# A minibinder against an NRDE family protein from Robiginitalea

Target sequence: MCTVSYIPRPDGYLLTTNRDEDPKRETLLPQARILSNGTQLMAPLDARAGGTWIAADHTGRTACLLNGGLENHKRKPPYRKSRGIVVLEAFEASDFDSFLKDADPSGVEPFTLILVEPGRIQRWVWDGRHSHHFQPDAATGHLWSSATLYTREQHAQKEAYFREALDREGNSREALLRIHGRESPTPFVLDRPEVCSTSITQMSLGAGCMDITHYKFEADETVRITMPVVLRAVGGGPA

Starting binder sequence: SSEDYLKEFILNLRDDLKELVKKREARGKEEPLEVKFTIEIETPNGKIKLTVVFNMDDPDGRIRFFPEEYEWV

Predicted complex (target, then binder):
Amino acid sequence: MCTVSYIPRPDGYLLTTNRDEDPKRETLLPQARILSNGTQLMAPLDARAGGTWIAADHTGRTACLLNGGLENHKRKPPYRKSRGIVVLEAFEASDFDSFLKDADPSGVEPFTLILVEPGRIQRWVWDGRHSHHFQPDAATGHLWSSATLYTREQHAQKEAYFREALDREGNSREALLRIHGRESPTPFVLDRPEVCSTSITQMSLGAGCMDITHYKFEADETVRITMPVVLRAVGGGPA
Amino acid sequence: SSEDYLKEFILNLRDDLKELVKKREARGKEEPLEVKFTIEIETPNGKIKLTVVFNMDDPDGRIRFFPEEYEWV
């Protein structure tokens, strides 16, 4: 995964990401699943495959994975499990705080996991040796990039573009899809010989619903799935 | 194809729902749950919209579909 944007809303948020992958690899389409714990989940995934890079649930939560930690790394296989399984494990736990407390990233390739719920963001960075935890301000916009794909200078250029584009286009669902490259190339669209942006996925929480919008660049195809949301009780978190 | 994707979507969801129903029956009945998804697919060739509804209190365990007709070119 390469680029993730977050935009707060009065009644929710937008989380939009570009999947950067080998252009020969099949694009996964959104599925709806019901986990053994009863959680209703939407994610792009193969029905038989385990992992994904982004998922949202019926309580208004979204988890999104970026490849790499704080800095770029050299791959050193074998790894204990794929990073995409970590996304699903977040929803199998009773809540994100319990998930983070119990998670064991030992033997997993470096990653960044963005955990979003109404009014709260947690960013967990596994660098291959240590975990780093951050709580970005959920009341402001954010942009994150994969350290395996973008230098600090390239990320700064995307941040400048993002701010200018938000000022010009606004921050609606459709504006963010355009900023991420749905209608024309933007700085968020990767086009390299062995890795390119294959899809845009946007999780939108608002008006009592969670939407996943998935745009497939190659086919010019959009899939949108909507489910009702029952928000978690406020008193469920730390006081 | 869009048809193959929708078949896979429905069948996988149906399998998940069957497992949830089995667990509910094994533990005795729990709180009612309605599962609802609306799917829209838009391609250069056309648009499909489908709503899938399942109610955990339905004694038949039926999954209900509310398709809307769209021109498919």

The site on this NRDE family protein comprises two stretches of chain, roughly L29 to M42 and A219 to P228. The starting 73-residue minibinder lays its first helix along the former. Its first strand pairs with the latter, through backbone hydrogen bonds from binder T38, E40 and E42 to target T226, R224 and T222. All structures here are models, and every effect on binding is a prediction drawn from them rather than a measurement.

## The helix face and its neighbors

With Y5P, L20F, L33R and E40R together, the binder's predicted hold on the target loosens greatly, and no reliable pose emerges. Binder Y5 originally lies against target L29, P30 and V223 and hydrogen-bonds to the P30 backbone, while L20 and L33 only graze the target. Proline removes the tyrosine ring and hydroxyl and may distort the helix, and R40 could repel target R224, but the mutations cannot be judged separately.

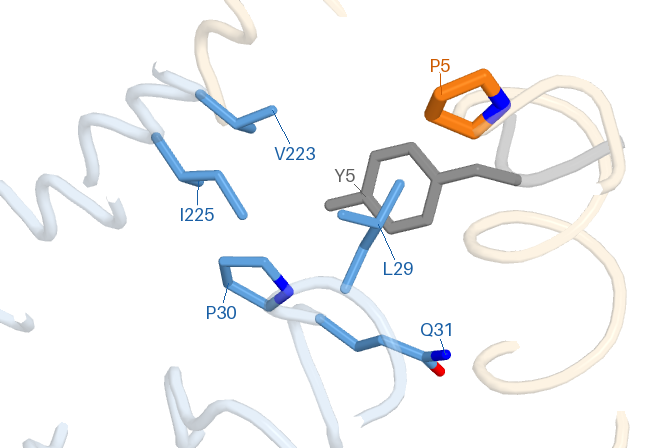
Y5P near target L29, P30, Q31, V223 and I225, with the old side chain gray, the new one orange and target residues blue, as in all close-ups. Throughout, dashed lines are the polar contacts of just the one model drawn; the text goes by what most predictions agree on, which may be fewer bonds.

For D16E, the computed result is that binding deteriorates. In the helix, binder D16 forms a salt bridge with target R33, touches R33 and I34, and hydrogen-bonds to the I34 backbone. Glutamate keeps that hydrogen bond but loses the salt bridge and the packing with I34. The charge is the same, so the extra methylene probably places the carboxylate less well.

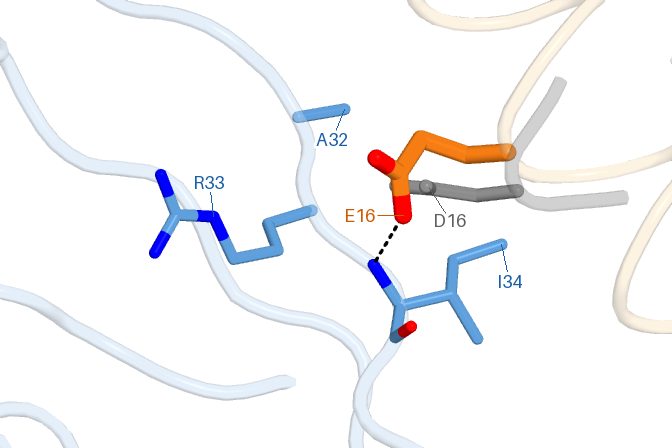
D16E beside target A32, R33 and I34.

Carrying F9W, the binder is predicted to bind less readily. Binder F9 rests against target Q31, A32 and I225, and tryptophan retains these while adding a hydrogen bond to the A32 backbone. On the binder's strand, however, K36 parts from target P228 and F37 from target M42. The larger ring may help locally at the expense of the fit nearby.

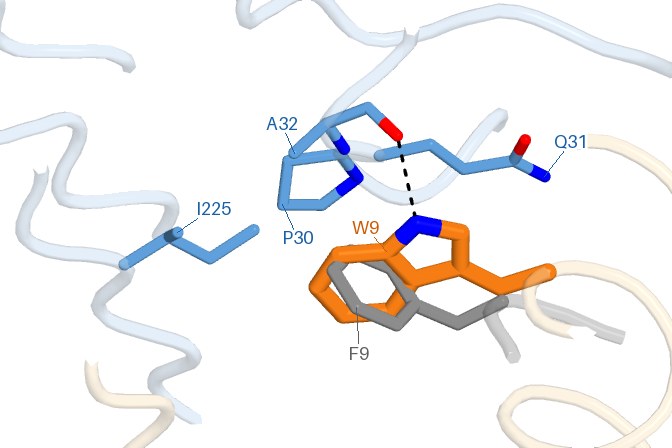
F9W among target P30, Q31, A32 and I225.

With Y5L, F9Y, T38V and E40A, the modeled hold loosens. Binder L5 only brushes target L29, and Y9 hydrogen-bonds to the target P30 backbone but leaves A32 and I225. The pose shifts, so that binder position 40 pairs with target T226, the former partner of position 38. Both the reduced packing and the slipped strand could contribute.

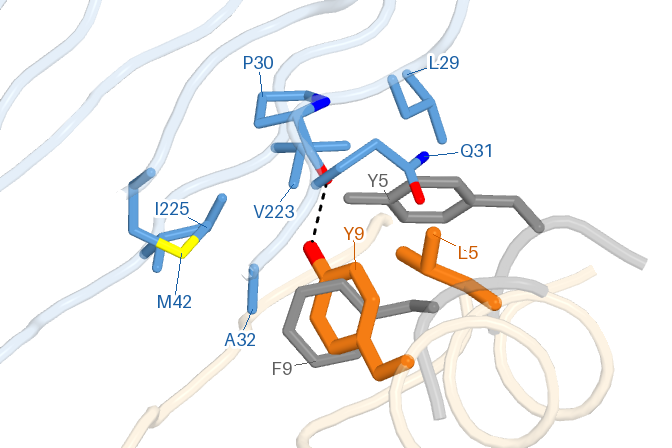
F9Y and Y5L with target L29, P30, Q31, A32, M42, V223 and I225.

For F9L, predicted binding holds steady. Leucine makes only glancing contact with target P30, Q31, A32 and I225, while binder N12 comes to rest on target R33. The aromatic ring at position 9 thus appears dispensable, although the mutation is not retained.

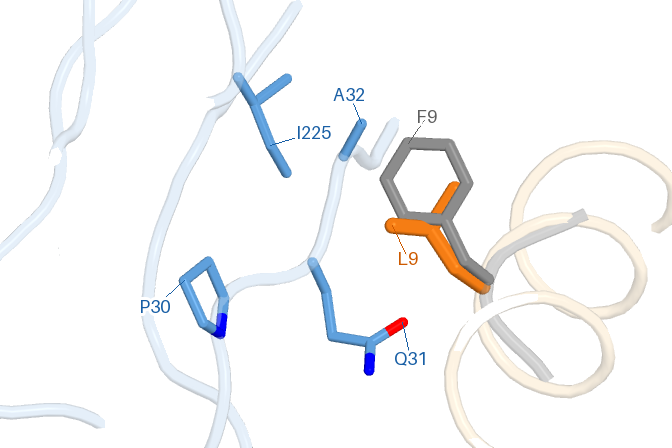
L9 in place of F9, near target P30, Q31, A32 and I225.

## Around target I34 and Q40

The L33V mutant is expected to bind about as before. Leucine and valine at this binder loop position both just reach target Q40, so shortening the side chain costs little. A new contact between binder I39 and target V223 brings no clear benefit.

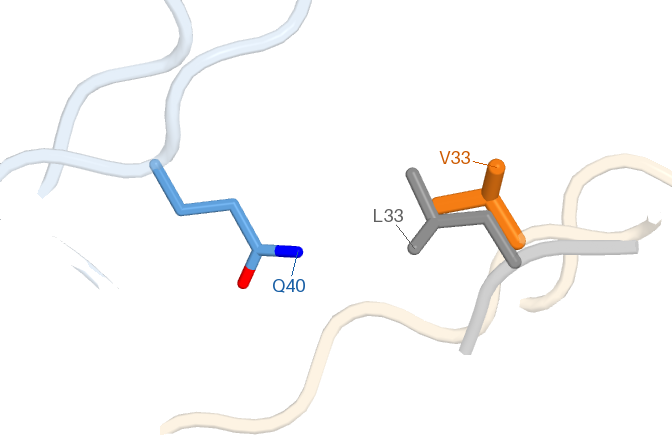
L33V next to target Q40.

With D16N, K23E, V35L and D57K, the predicted hold is essentially unchanged. Neutral N16 gives up the salt bridge to target R33 but keeps the packing with R33 and I34 and the bond to the I34 backbone. Binder L35 touches target I34 but no longer Q40, position 23 still skims target S36, and position 57 makes no lasting contact. The pose shifts and binder N12 gains a hydrogen bond to target Q31, which may help offset the lost salt bridge.

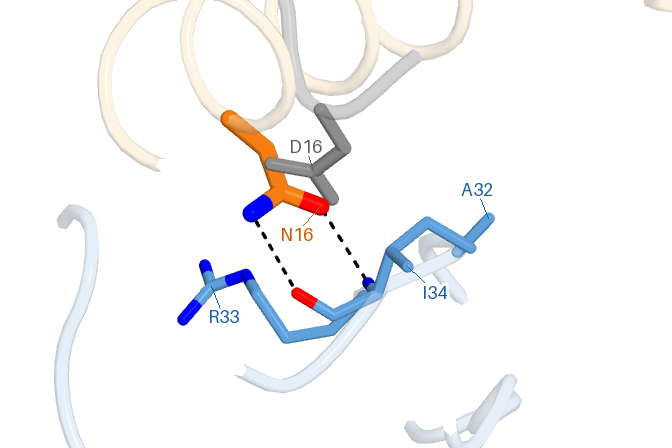
D16N with target A32, R33 and I34.

When S2D, E8D, D16N and K23P are combined, computed binding deteriorates. This time binder N16 keeps only its hydrogen bond to the target I34 backbone. Binder D2 brings negative charge close to target E221, D8 remains marginal at target Q31, and P23 loses touch with target S36. Charge repulsion and a proline in the helix are plausible burdens, but neither is tested alone.

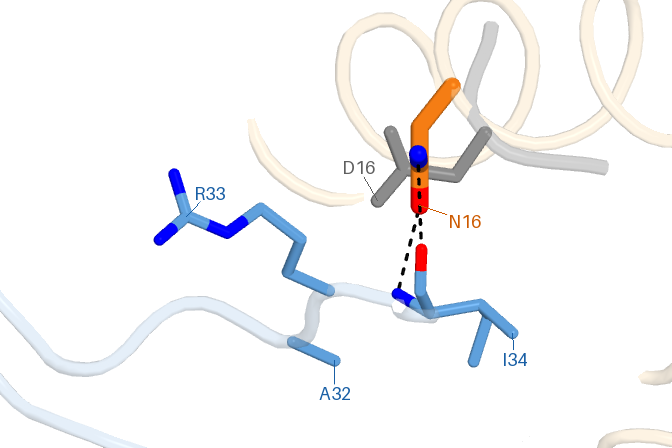
Target A32, R33 and I34 around the D16N mutation.

Carrying L20Q, the binder is predicted to bind more readily. Leucine at this helix position only grazes target I34 and G38. Glutamine lies against I34 and hydrogen-bonds to the backbone of target L35 and S36, while the backbone of binder E34 gains a bond to target Q40. The gain probably comes from an amide satisfying exposed backbone groups, which leucine cannot do. This mutant becomes the best design so far.

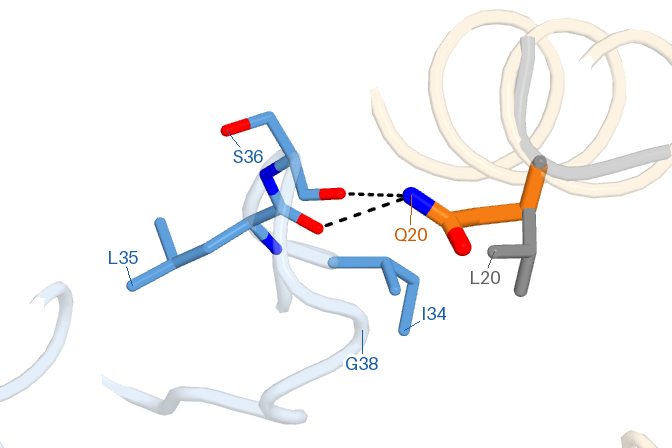
L20Q alongside target I34, L35, S36 and G38.

With F9Q, I10A, E19A and F37W added, the modeled hold tightens. On the binder's strand, F37 touches target A32, M42, I225 and M227, whereas W37 spans A32, R33, I34, Q40 and M227 and hydrogen-bonds to Q40. Binder Q9 trades ring packing with target I225 for hydrogen bonds to Q31 and the A32 backbone. Positions 10 and 19 have no stable target contact before or after. The contacts point to W37 and Q9, whose side chains can both pack and hydrogen-bond, without apportioning the gain. All four mutations join L20Q in the best design so far.

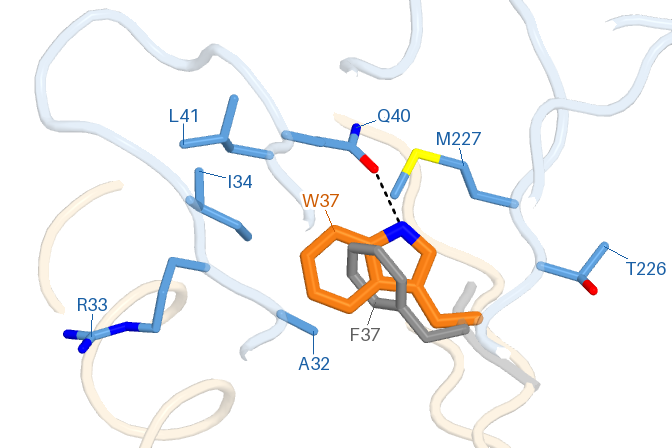
F37W amid target A32, R33, I34, Q40, L41, T226 and M227.

For D16I, the prediction is that binding deteriorates. Isoleucine spreads over target A32, R33, I34 and Q40, but forms neither the salt bridge to R33 nor the bond to the I34 backbone. Binder L17 and Q20 also lose their packing with I34. Nonpolar surface here seems a poor substitute for a short polar side chain.

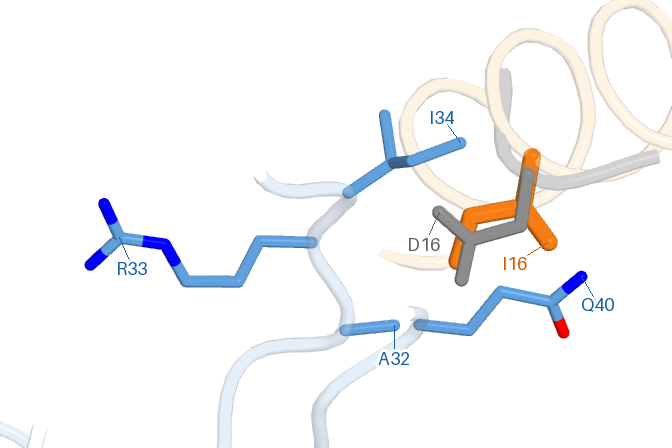
D16I near target A32, R33, I34 and Q40, with the old binder laid onto the new pose.

The W37A mutant is predicted to bind far less readily, and cannot be placed on the target with confidence. A methyl group can neither cover the surface from target A32 and I34 across to M227 nor hydrogen-bond to Q40. This single mutation suggests that a large side chain at position 37 is central to the interface, though it does not show how much tryptophan adds over phenylalanine.

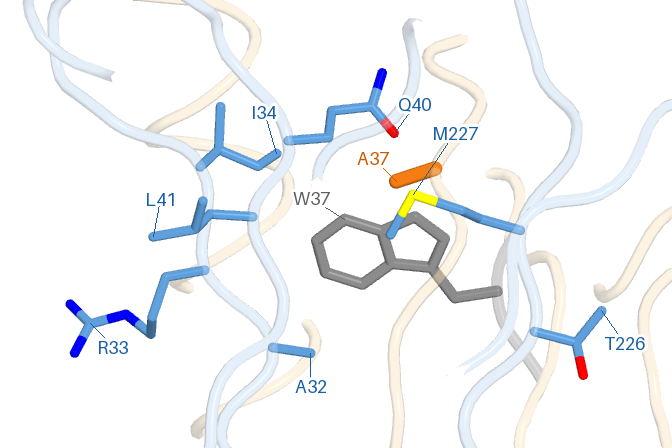
W37A with target A32, R33, I34, Q40, L41, T226 and M227, the mutant laid onto the earlier design's pose.

## The paired strand and the helix beside it

With V35L alone, the predicted hold loosens. Binder V35 now only skims target I34 and Q40, and leucine makes fuller contact with both, while binder L13 moves from target A32 to I34. These contacts do not explain the loss. Leucine appeared earlier in a neutral combination that still had F37, so its cost may depend on its surroundings.

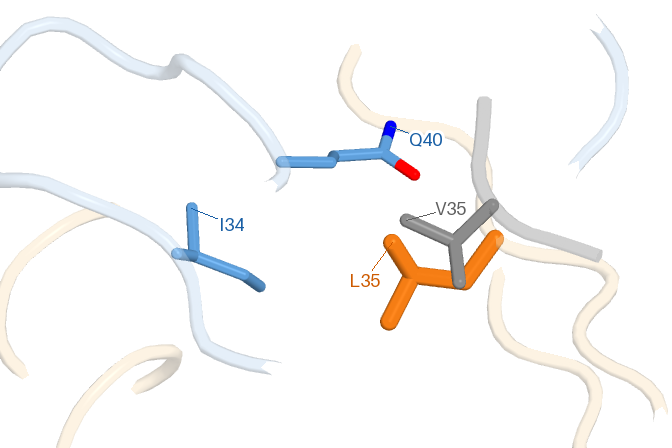
V35L beside target I34 and Q40.

For E40Q, I41L, E42L and P44E together, computed binding deteriorates sharply. Binder positions 40 and 42 keep their backbone bonds to target R224 and T222, and L42 adds packing with T222. However, binder L41 keeps only target V223, both it and T43 lose target E221, and E44 abandons the contact that proline made with target D220. Binder W37 also leaves target I34. The strand's end seems to lift away, perhaps because E44 faces acidic target residues, so backbone pairing alone appears insufficient.

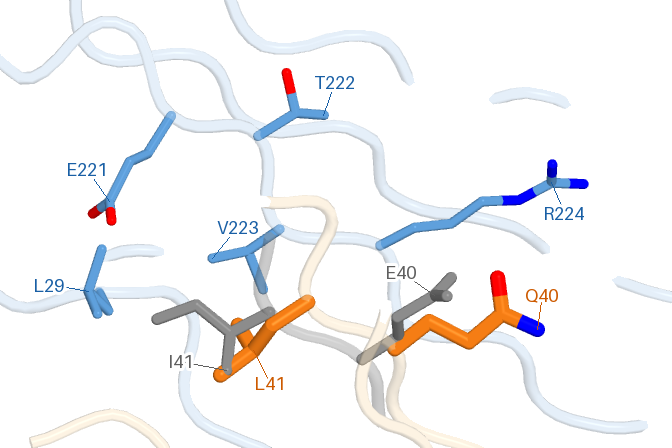
Binder mutations I41L and E40Q with target L29, E221, T222, V223 and R224.

Carrying Q9D, N12Q, L17A and K23R, the binder is expected to bind far less readily, and no dependable pose is found. In the best design so far, binder Q9 bonds to target Q31 and A32, N12 lies against R33, L17 against I34, and K23 bonds to the S36 backbone. Aspartate cannot donate hydrogen bonds as glutamine does, and alanine probably falls short of I34. With so much of the helix face altered, no one mutation can be blamed.

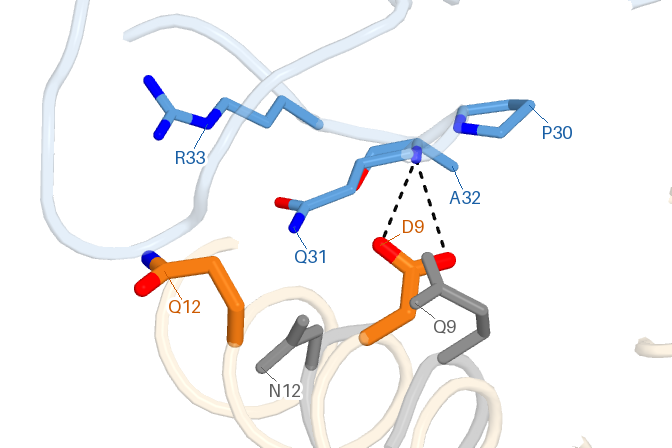
Q9D and N12Q near target P30, Q31, A32 and R33.

With I39V, the modeled hold loosens. Valine, one methyl group smaller, still touches target I225 from the binder's strand. The helix contacts rearrange, with binder L17 leaving target I34, L13 moving from target A32 to I34, and K23 losing its bond to target S36. The fuller isoleucine may help keep strand and helix seated together.

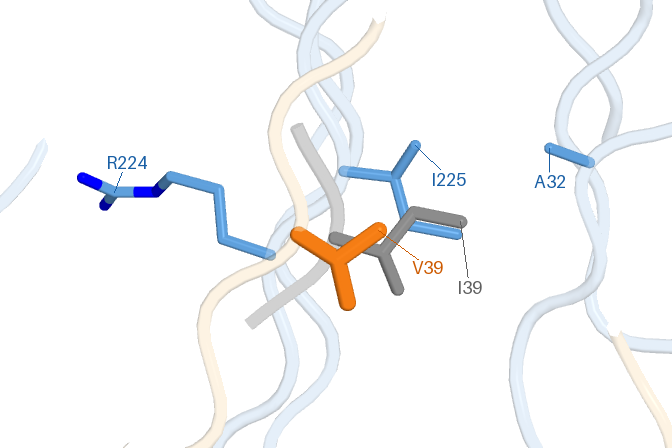
I39V with target A32, R224 and I225.

For T43R, predicted binding holds steady. Arginine preserves threonine's contact with target E221 and adds a salt bridge to it. Such a pair at the end of the strand may gain little once the costs of shedding water and ordering a long side chain are paid. The mutation is not carried forward.

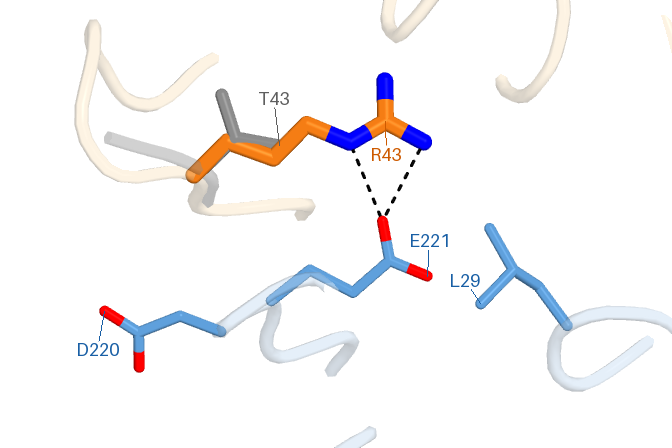
T43R near target L29, D220 and E221.

## What the target favors

The best design overall carries F9Q, I10A, E19A, L20Q and F37W. It is predicted to bind far better than the starting design, and its interface is modeled with confidence.

Final binder sequence: SSEDYLKEQALNLRDDLKAQVKKREARGKEEPLEVKWTIEIETPNGKIKLTVVFNMDDPDGRIRFFPEEYEWV

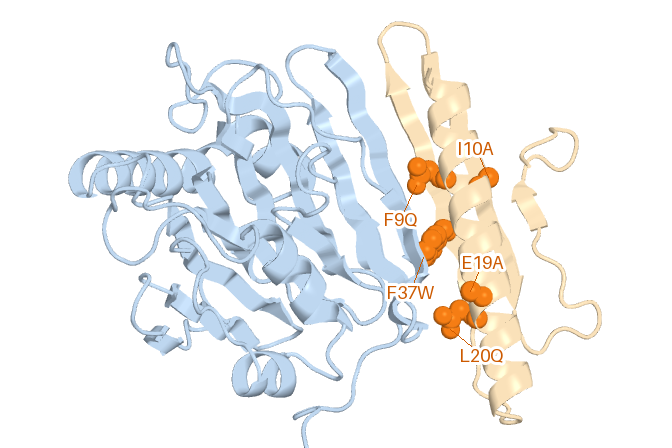
The final complex, with the target pale blue, the binder pale orange and the side chains that differ from the start as orange spheres.

The predictions favor a binder strand paired with target T222 to T226 and anchored by a large aromatic residue at position 37, where tryptophan reaches target A32, I34, Q40 and M227. Along that strand they favor isoleucine at 39 against target I225 and valine at 35. Binder I41 and P44 are worth keeping, though they are changed only as part of a group.

On the helix, the models favor polar side chains that reach the target's exposed backbone: a short aspartate at 16 for I34 and the charge of R33, glutamine at 20 for L35 and S36, and, less certainly, glutamine at 9 for Q31 and A32. Binder Y5 and L17 supply packing against target L29, V223 and I34, though neither is tested alone. Positions 33 and 43 tolerate the substitutions tried.

The predictions argue against alanine at 37, valine at 39, leucine at 35 alongside W37, tryptophan at 9, and a longer or nonpolar residue at 16. On the weaker evidence of combined mutations, they also discourage proline in the helix and added negative charge near target D220 and E221.